Biochemist: The target is a NIPSNAP family protein from Actinomycetes, or possibly one domain of it: MITCVVEYVIDPSKIDAFERFGRRWMELVDLHGGTHHGYFLPAEGASDKALALFSFPSLAAYEEYRGLFGTDPGFIEADRIRDESGCVLRHERTFMRPMLPVRPEQ

The starting minibinder is: GLSPEEEVRAYLEEVREKARRMTLEEARAYLKRIKGIAVDLHYSKADSPEEAALKKLYMEGFKEARKIVQRAIEEREAALQ

Predicted starting complex, target first:
Amino acid sequence: MITCVVEYVIDPSKIDAFERFGRRWMELVDLHGGTHHGYFLPAEGASDKALALFSFPSLAAYEEYRGLFGTDPGFIEADRIRDESGCVLRHERTFMRPMLPVRPEQ
Amino acid sequence: GLSPEEEVRAYLEEVREKARRMTLEEARAYLKRIKGIAVDLHYSKADSPEEAALKKLYMEGFKEARKIVQRAIEEREAALQ
Repeated sequence: MITCVVEYVIDPSKIDAFERFGRRWMELVDLHGGTHHGYFLPAEGASDKALALFSFPSLAAYEEYRGLFGTDPGFIEADRIRDESGCVLRHERTFMRPMLPVRPEQ
Repeated sequence: GLSPEEEVRAYLEEVREKARRMTLEEARAYLKRIKGIAVDLHYSKADSPEEAALKKLYMEGFKEARKIVQRAIEEREAALQ
């Protein structure tokens, strides 16, 4: 399993657009074989930092997901939300090995 | 779960299987996709020795994947001559 960690610098005046972008990206990750762990938005401290974490079960699954950029209508729409609003000023991606809690089924 | 090294080995076996079954056109598209991932990985952040080691391991894995697919393309191109 591989985890993608994305650190964003956002325009705080565009937080509503960033939220629309993030909600769409969460749906797309889940639809295309991943598990999105959520977006984490500014609350106390810096007003322009956000974080997203999502995982894929294998490198092959990550490869399939990345292959959709620029061709899948959903990812194209999400890119348009981000690009047209200017809500993301820059981002950095880190790949990490997850160590996630084991949770019993409820 | 799999270690990072095991993940790369499993991934490369899937690449080999796919490359054996692909048409020339499919393999060319696949190579382009793998190249895009390698570029993204090259520019990914690595601030600690552990992150750098993982990044290096995955970069080497995608580099090998590119070689596998490129060989399959070359074999199919040669067969057309």

Structural biologist: Every structure and every effect on binding here comes from calculation, not from measurement.

Biochemist: What does Y58L in the binder do?

Structural biologist: Predicted binding is much stronger, and this becomes the reference. In binder helix 3, tyrosine packs against target I2 and L59. Leucine keeps both and adds target F95, while binder V8 now meets target L59. A smaller, purely nonpolar side chain probably fits this hydrophobic patch better.

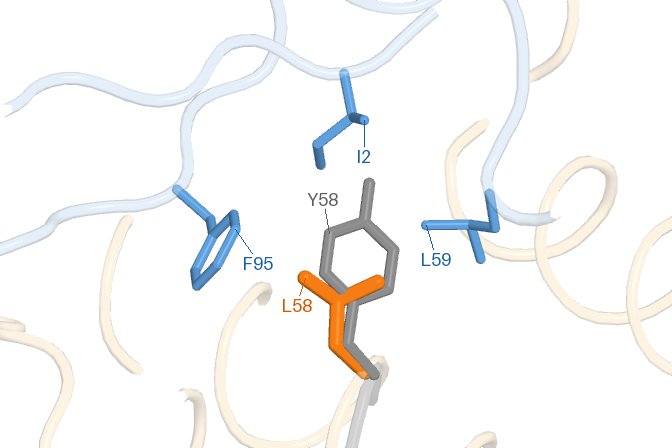
Y58L beside target I2, L59 and F95, with the old side chain gray, the new one orange and target residues blue. Each close-up shows one of several predicted models, with close polar atoms joined by dashes; some don't hold up in repeat predictions, and the text doesn't count them.

Biochemist: And E14L/I37R?

Structural biologist: The calculation strongly disfavors the pair and finds no reliable pose. In the reference, binder E14 only grazes target A60, while I37, in helix 2, lies against target E63 and R66. An arginine there might crowd or repel R66, but the two mutations cannot be separated.

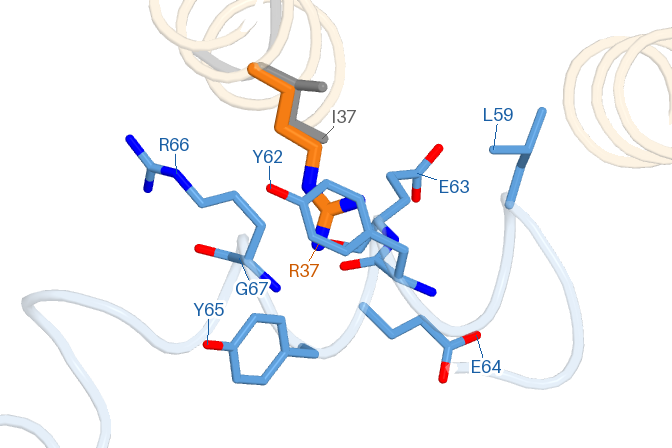
I37R overlaid on the earlier pose, near target Y62, E63 and R66.

Biochemist: What about E7K/E14S/K45F?

Structural biologist: The predicted effect is strongly negative, with no dependable placement of the binder. Binder E7 normally hydrogen-bonds to the backbone of target M1. Binder K45, in a loop, forms a salt bridge with the target's own E7, packs against target E92 and pairs backbone to backbone with target R93. Lysine cannot accept the M1 bond and phenylalanine cannot form the bridge, so either may matter, as may E14S.

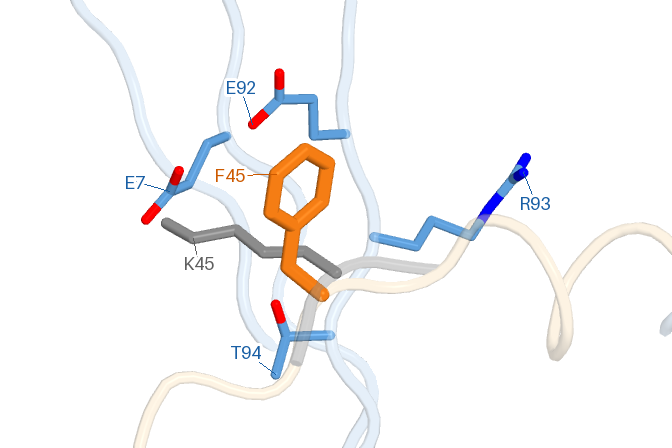
K45F with target E7, E92, R93 and T94.

Biochemist: How does E7Q fare alone?

Structural biologist: Predicted binding is essentially unchanged, so the reference stays. Glutamine keeps the hydrogen bond to target M1 and also rests against that residue. The bond apparently needs no negative charge.

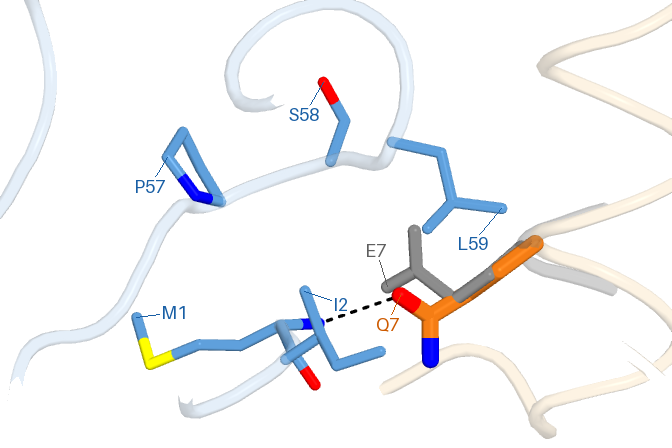
E7Q near target M1, I2 and L59.

Biochemist: And Y11Q?

Structural biologist: Predicted binding is much weaker, and the pose becomes uncertain. From binder helix 1, Y11 covers target L59, A60 and E63 and hydrogen-bonds to E63. Glutamine can form hydrogen bonds too, but presumably cannot replace the broad ring.

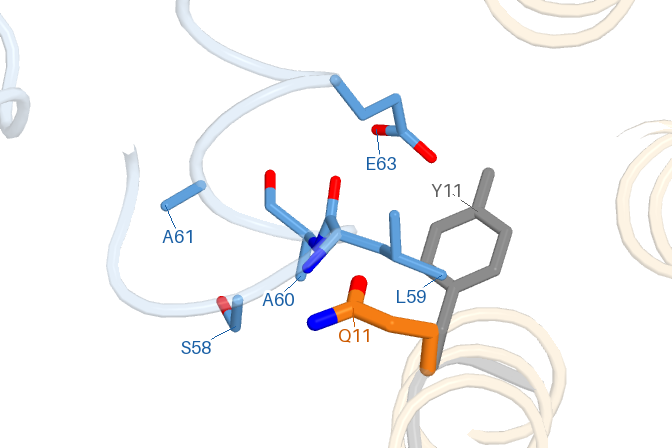
Y11Q overlaid on the earlier pose, beside target L59, A60 and E63.

Biochemist: What happens with R33Y/G36Q/D40Y?

Structural biologist: The calculation strongly disfavors it and cannot place the binder convincingly. In the reference, binder R33 forms a salt bridge with target E63 and touches G67, D40 bridges to target R66, and G36 just brushes R66. Lost charge pairs and added bulk are both plausible causes.

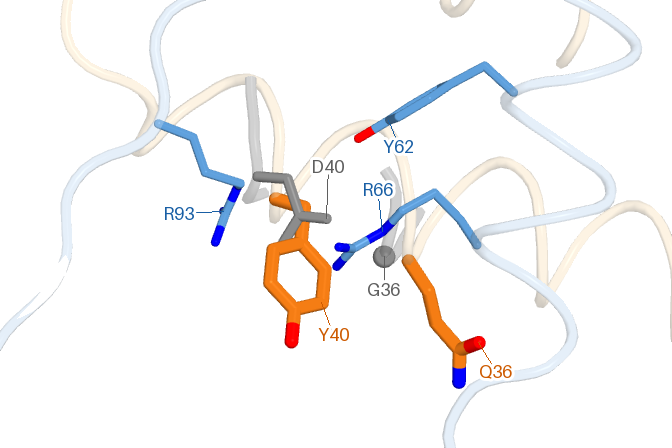
D40Y and G36Q with target Y62, R66 and R93.

Biochemist: Next is R33E/K45E/L58Y.

Structural biologist: The predicted effect is strongly negative. The binder adopts another pose, in which none of these positions holds a steady contact. The charge reversals would put acids opposite the former partners, target E63 and E7, so repulsion is plausible. But the step also undoes the favorable Y58L.

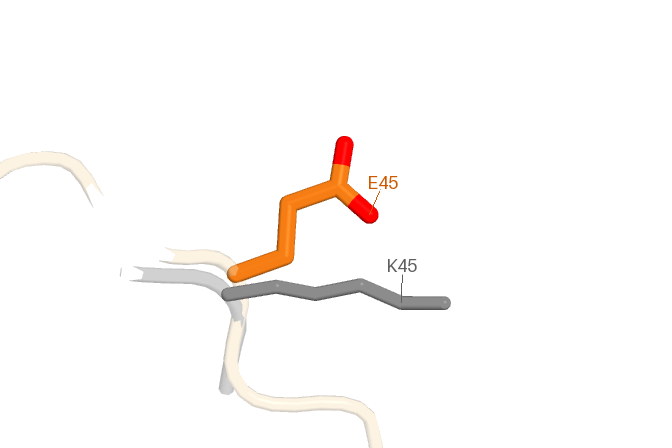
K45E, with the earlier binder overlaid on the variant's pose.

Biochemist: What does Y11L give?

Structural biologist: Much weaker predicted binding, with no trustworthy pose. Leucine is hydrophobic but lacks the flat ring and the hydroxyl that can bond to target E63. Taken with Y11Q, this suggests the site needs tyrosine's combination of shape and polarity.

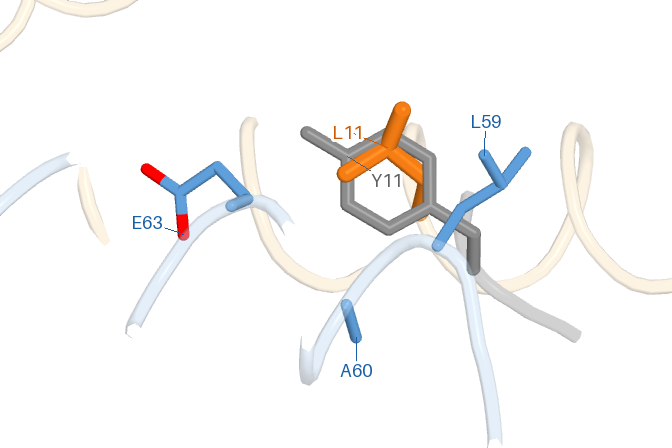
Y11L with target L59, A60 and E63.

Biochemist: And Y30R/H42Y?

Structural biologist: The calculation favors it, and it becomes the reference. Binder position 30 still packs against target E63, but trades a hydrogen bond for a salt bridge. Position 42 makes no lasting contact before or after. Binder I34 gains packing with target E63 and F62 with target L59, while V8 leaves L59, Y11 stops packing against E63, and K18 loses a bridge to E63. The new charge pair is a reasonable explanation, though H42Y may contribute.

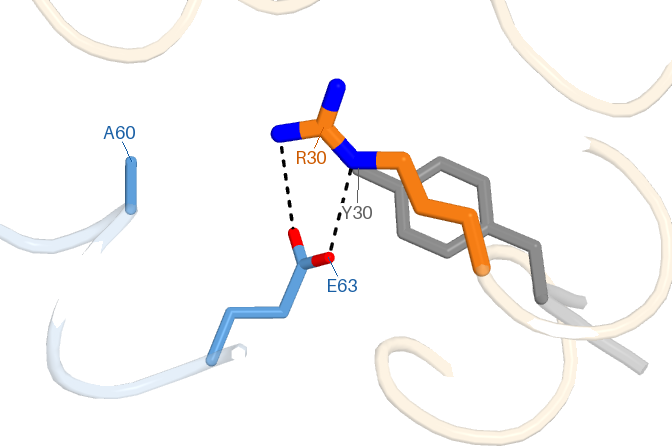
Y30R beside target A60 and E63.

Biochemist: What about E7N/L57A?

Structural biologist: The predicted effect is neutral, and neither is kept. Asparagine preserves the bond to target M1, and binder position 57 has no steady contact either way. Binder D40 gains a bridge to target R93, while P4 loses target R97 and I34 loses E63, changes that may offset each other.

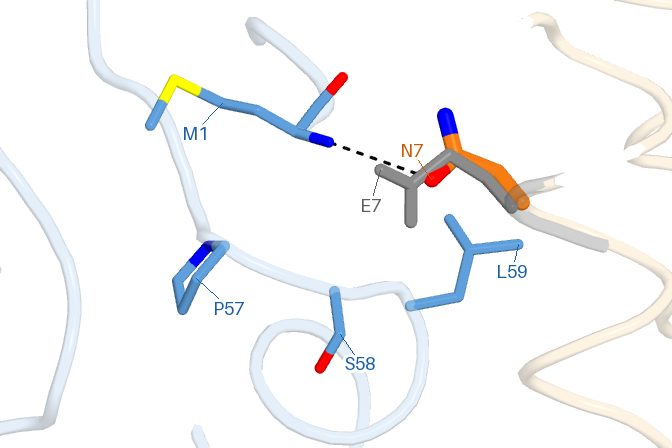
E7N near target M1, P57, S58 and L59.

Biochemist: And V8P/Y11E?

Structural biologist: Predicted binding is far weaker. The pose changes, leaving both positions without stable contacts. Binder V8 only skims target L59 in the reference, but proline could distort helix 1. Glutamate at 11 removes the ring and would face acidic target E63. Either could be responsible.

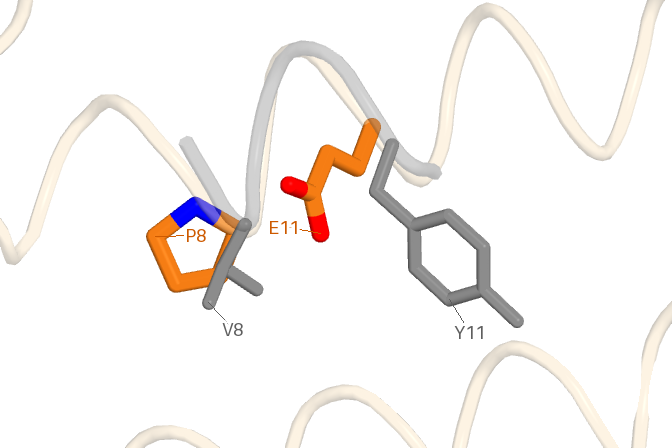
Y11E and V8P, with the earlier binder overlaid on the variant's pose.

Biochemist: How about K45V/L54S/F62H?

Structural biologist: The calculation strongly disfavors it. Valine loses the bridge to target E7, though it keeps the contacts with target E92 and R93 and adds a backbone bond to T94. Binder L54 packs against target I2, F95 and M96, whereas serine hardly reaches F95. Histidine still meets target L59, but binder E51 loses target T94. Despite some new contacts elsewhere, the lost hydrophobic packing and charge pair probably dominate.

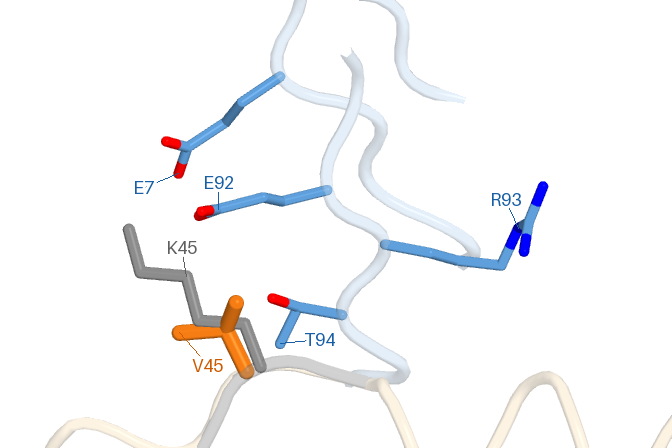
K45V with target E7, E92, R93 and T94.

Biochemist: What does G1S/R33P do?

Structural biologist: The predicted effect is positive, making this the reference. Binder position 1 has no steady contact in either form. Proline gives up the bridge to target E63 but packs against E63, R66 and G67. Binder D40 gains packing and a bridge with target R93, while L54 loses target F95. Proline often strains a helix, yet its compact ring may sit well here, with binder R30 still available to pair with E63. Its share is not isolated.

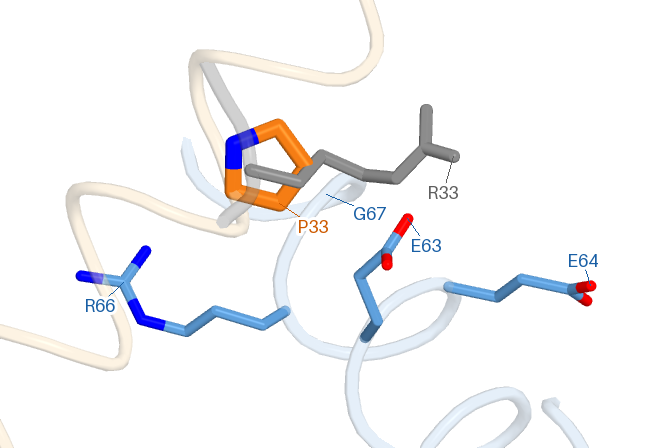
R33P with target E63, E64, R66 and G67.

Biochemist: And I37F/L54K?

Structural biologist: Predicted binding is much weaker. Binder I37 touches target Y62, E63 and R66; phenylalanine leaves R66 and reaches L59 and F95. Lysine at 54 loses target I2 and M96 and only grazes F95. Binder E14 also comes close to like-charged target E64. A charge probably suits the hydrophobic site at 54 poorly, though bulk at 37 may also hurt.

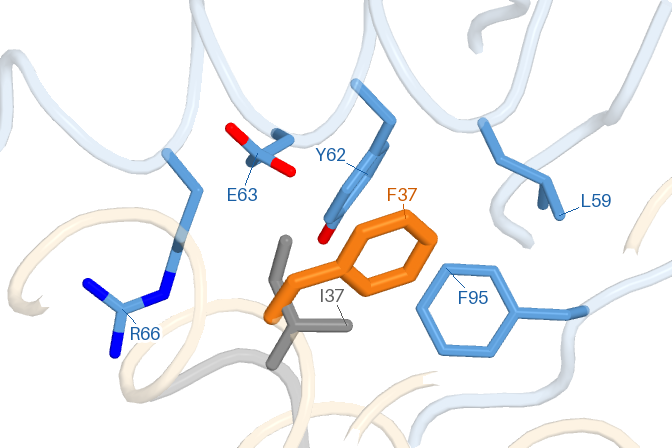
I37F among target L59, Y62, E63, R66 and F95.

Biochemist: What about V39S/L41V?

Structural biologist: The calculation shows no real preference, so the reference stands. Binder position 39 makes no steady contact, and valine at 41 meets target F95 as leucine does. Binder L54 regains F95 and K45 bridges to target E92, without a clear predicted benefit.

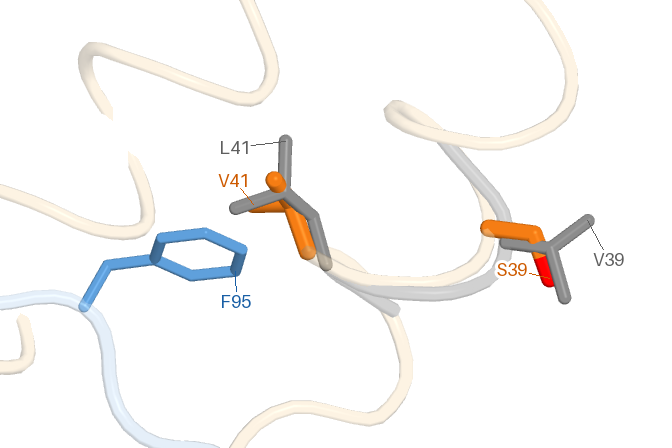
L41V and V39S, shown with target F95.

Biochemist: And L41V by itself?

Structural biologist: Predicted binding is again about the same, and the reference is retained. Valine keeps the contact with target F95, and binder L54 regains it too. The shorter hydrophobic side chain seems sufficient.

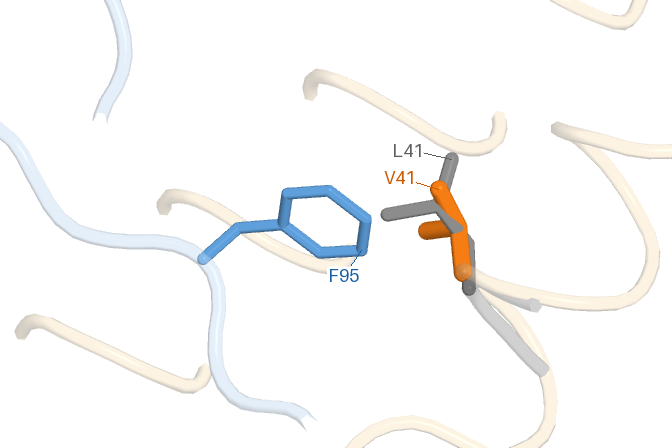
L41V beside target F95.

Biochemist: What happens with I37A/A38L/L41V?

Structural biologist: Predicted binding is stronger, and this becomes the reference. Alanine touches only target Y62, giving up E63 and R66. Position 38 has no steady contact, and V41 keeps target F95. Binder P33 loses target R66, but the backbone of G36 now bonds to it, and D40 packs against it and hydrogen-bonds to target Y62. A smaller residue at 37 may let helix 2 settle closer. Since L41V alone is neutral, the gain probably involves I37A, A38L or both.

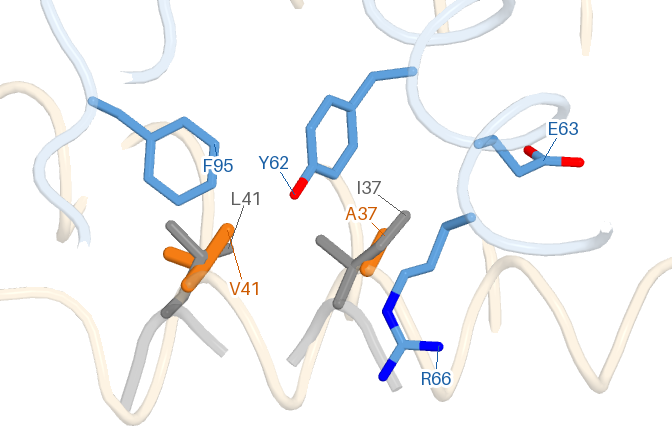
I37A and L41V with target Y62, E63, R66 and F95.

Biochemist: And P33H/I34H?

Structural biologist: The calculation disfavors it, so it is dropped. H33 keeps proline's contacts with target E63 and G67. H34 packs against E63 as isoleucine does and adds a hydrogen bond, and binder R30 gains a bridge to target E64. The contacts do not explain this result.

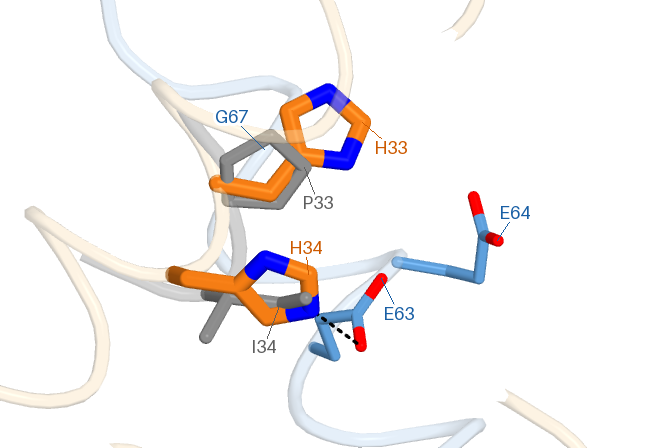
P33H and I34H with target E63, E64 and G67.

Biochemist: What does D40R do?

Structural biologist: The predicted effect is strongly negative. Binder D40 forms salt bridges with target R66 and R93 and hydrogen-bonds to Y62, whereas arginine holds no steady contact. A positive charge between those arginines is probably repelled.

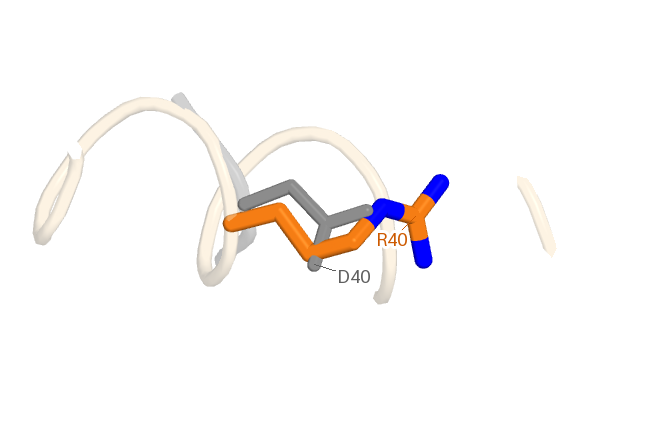
D40R, with the earlier binder overlaid on the variant's pose.

Biochemist: Which design comes out best overall?

Structural biologist: The one carrying G1S/Y30R/R33P/I37A/A38L/L41V/H42Y/Y58L. Its predicted binding is much stronger than the starting design's, and its interface is modelled with confidence.

Its sequence is: SLSPEEEVRAYLEEVREKARRMTLEEARARLKPIKGALVDVYYSKADSPEEAALKKLLMEGFKEARKIVQRAIEEREAALQ

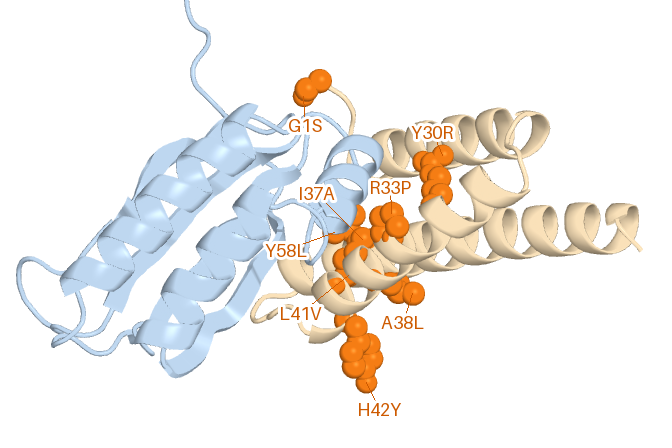
The final complex, target pale blue and binder pale orange, with side chains that differ from the start as orange spheres.

Biochemist: So what does this target want from a binder?

Structural biologist: The predictions favor hydrophobic cover for target I2, L59, F95 and M96, supplied by binder L54, L58, F62 and a leucine or valine at 41. Single mutations support leucine over tyrosine at 58, tyrosine at 11 against target L59, A60 and E63, and an acid at 40 facing target R66 and R93. Binder position 7 needs only a hydrogen-bond partner for target M1, and glutamate, glutamine or asparagine serves.

Less certainly, because the mutations come in groups, they favor arginine at 30 for target E63, compact residues at 33 and 37 against the target helix, and lysine at 45 for target E7.

They argue against replacing Y11 or putting a positive charge at 40, and more tentatively against polar residues at 54, bulk at 37, and acids facing the target's glutamates.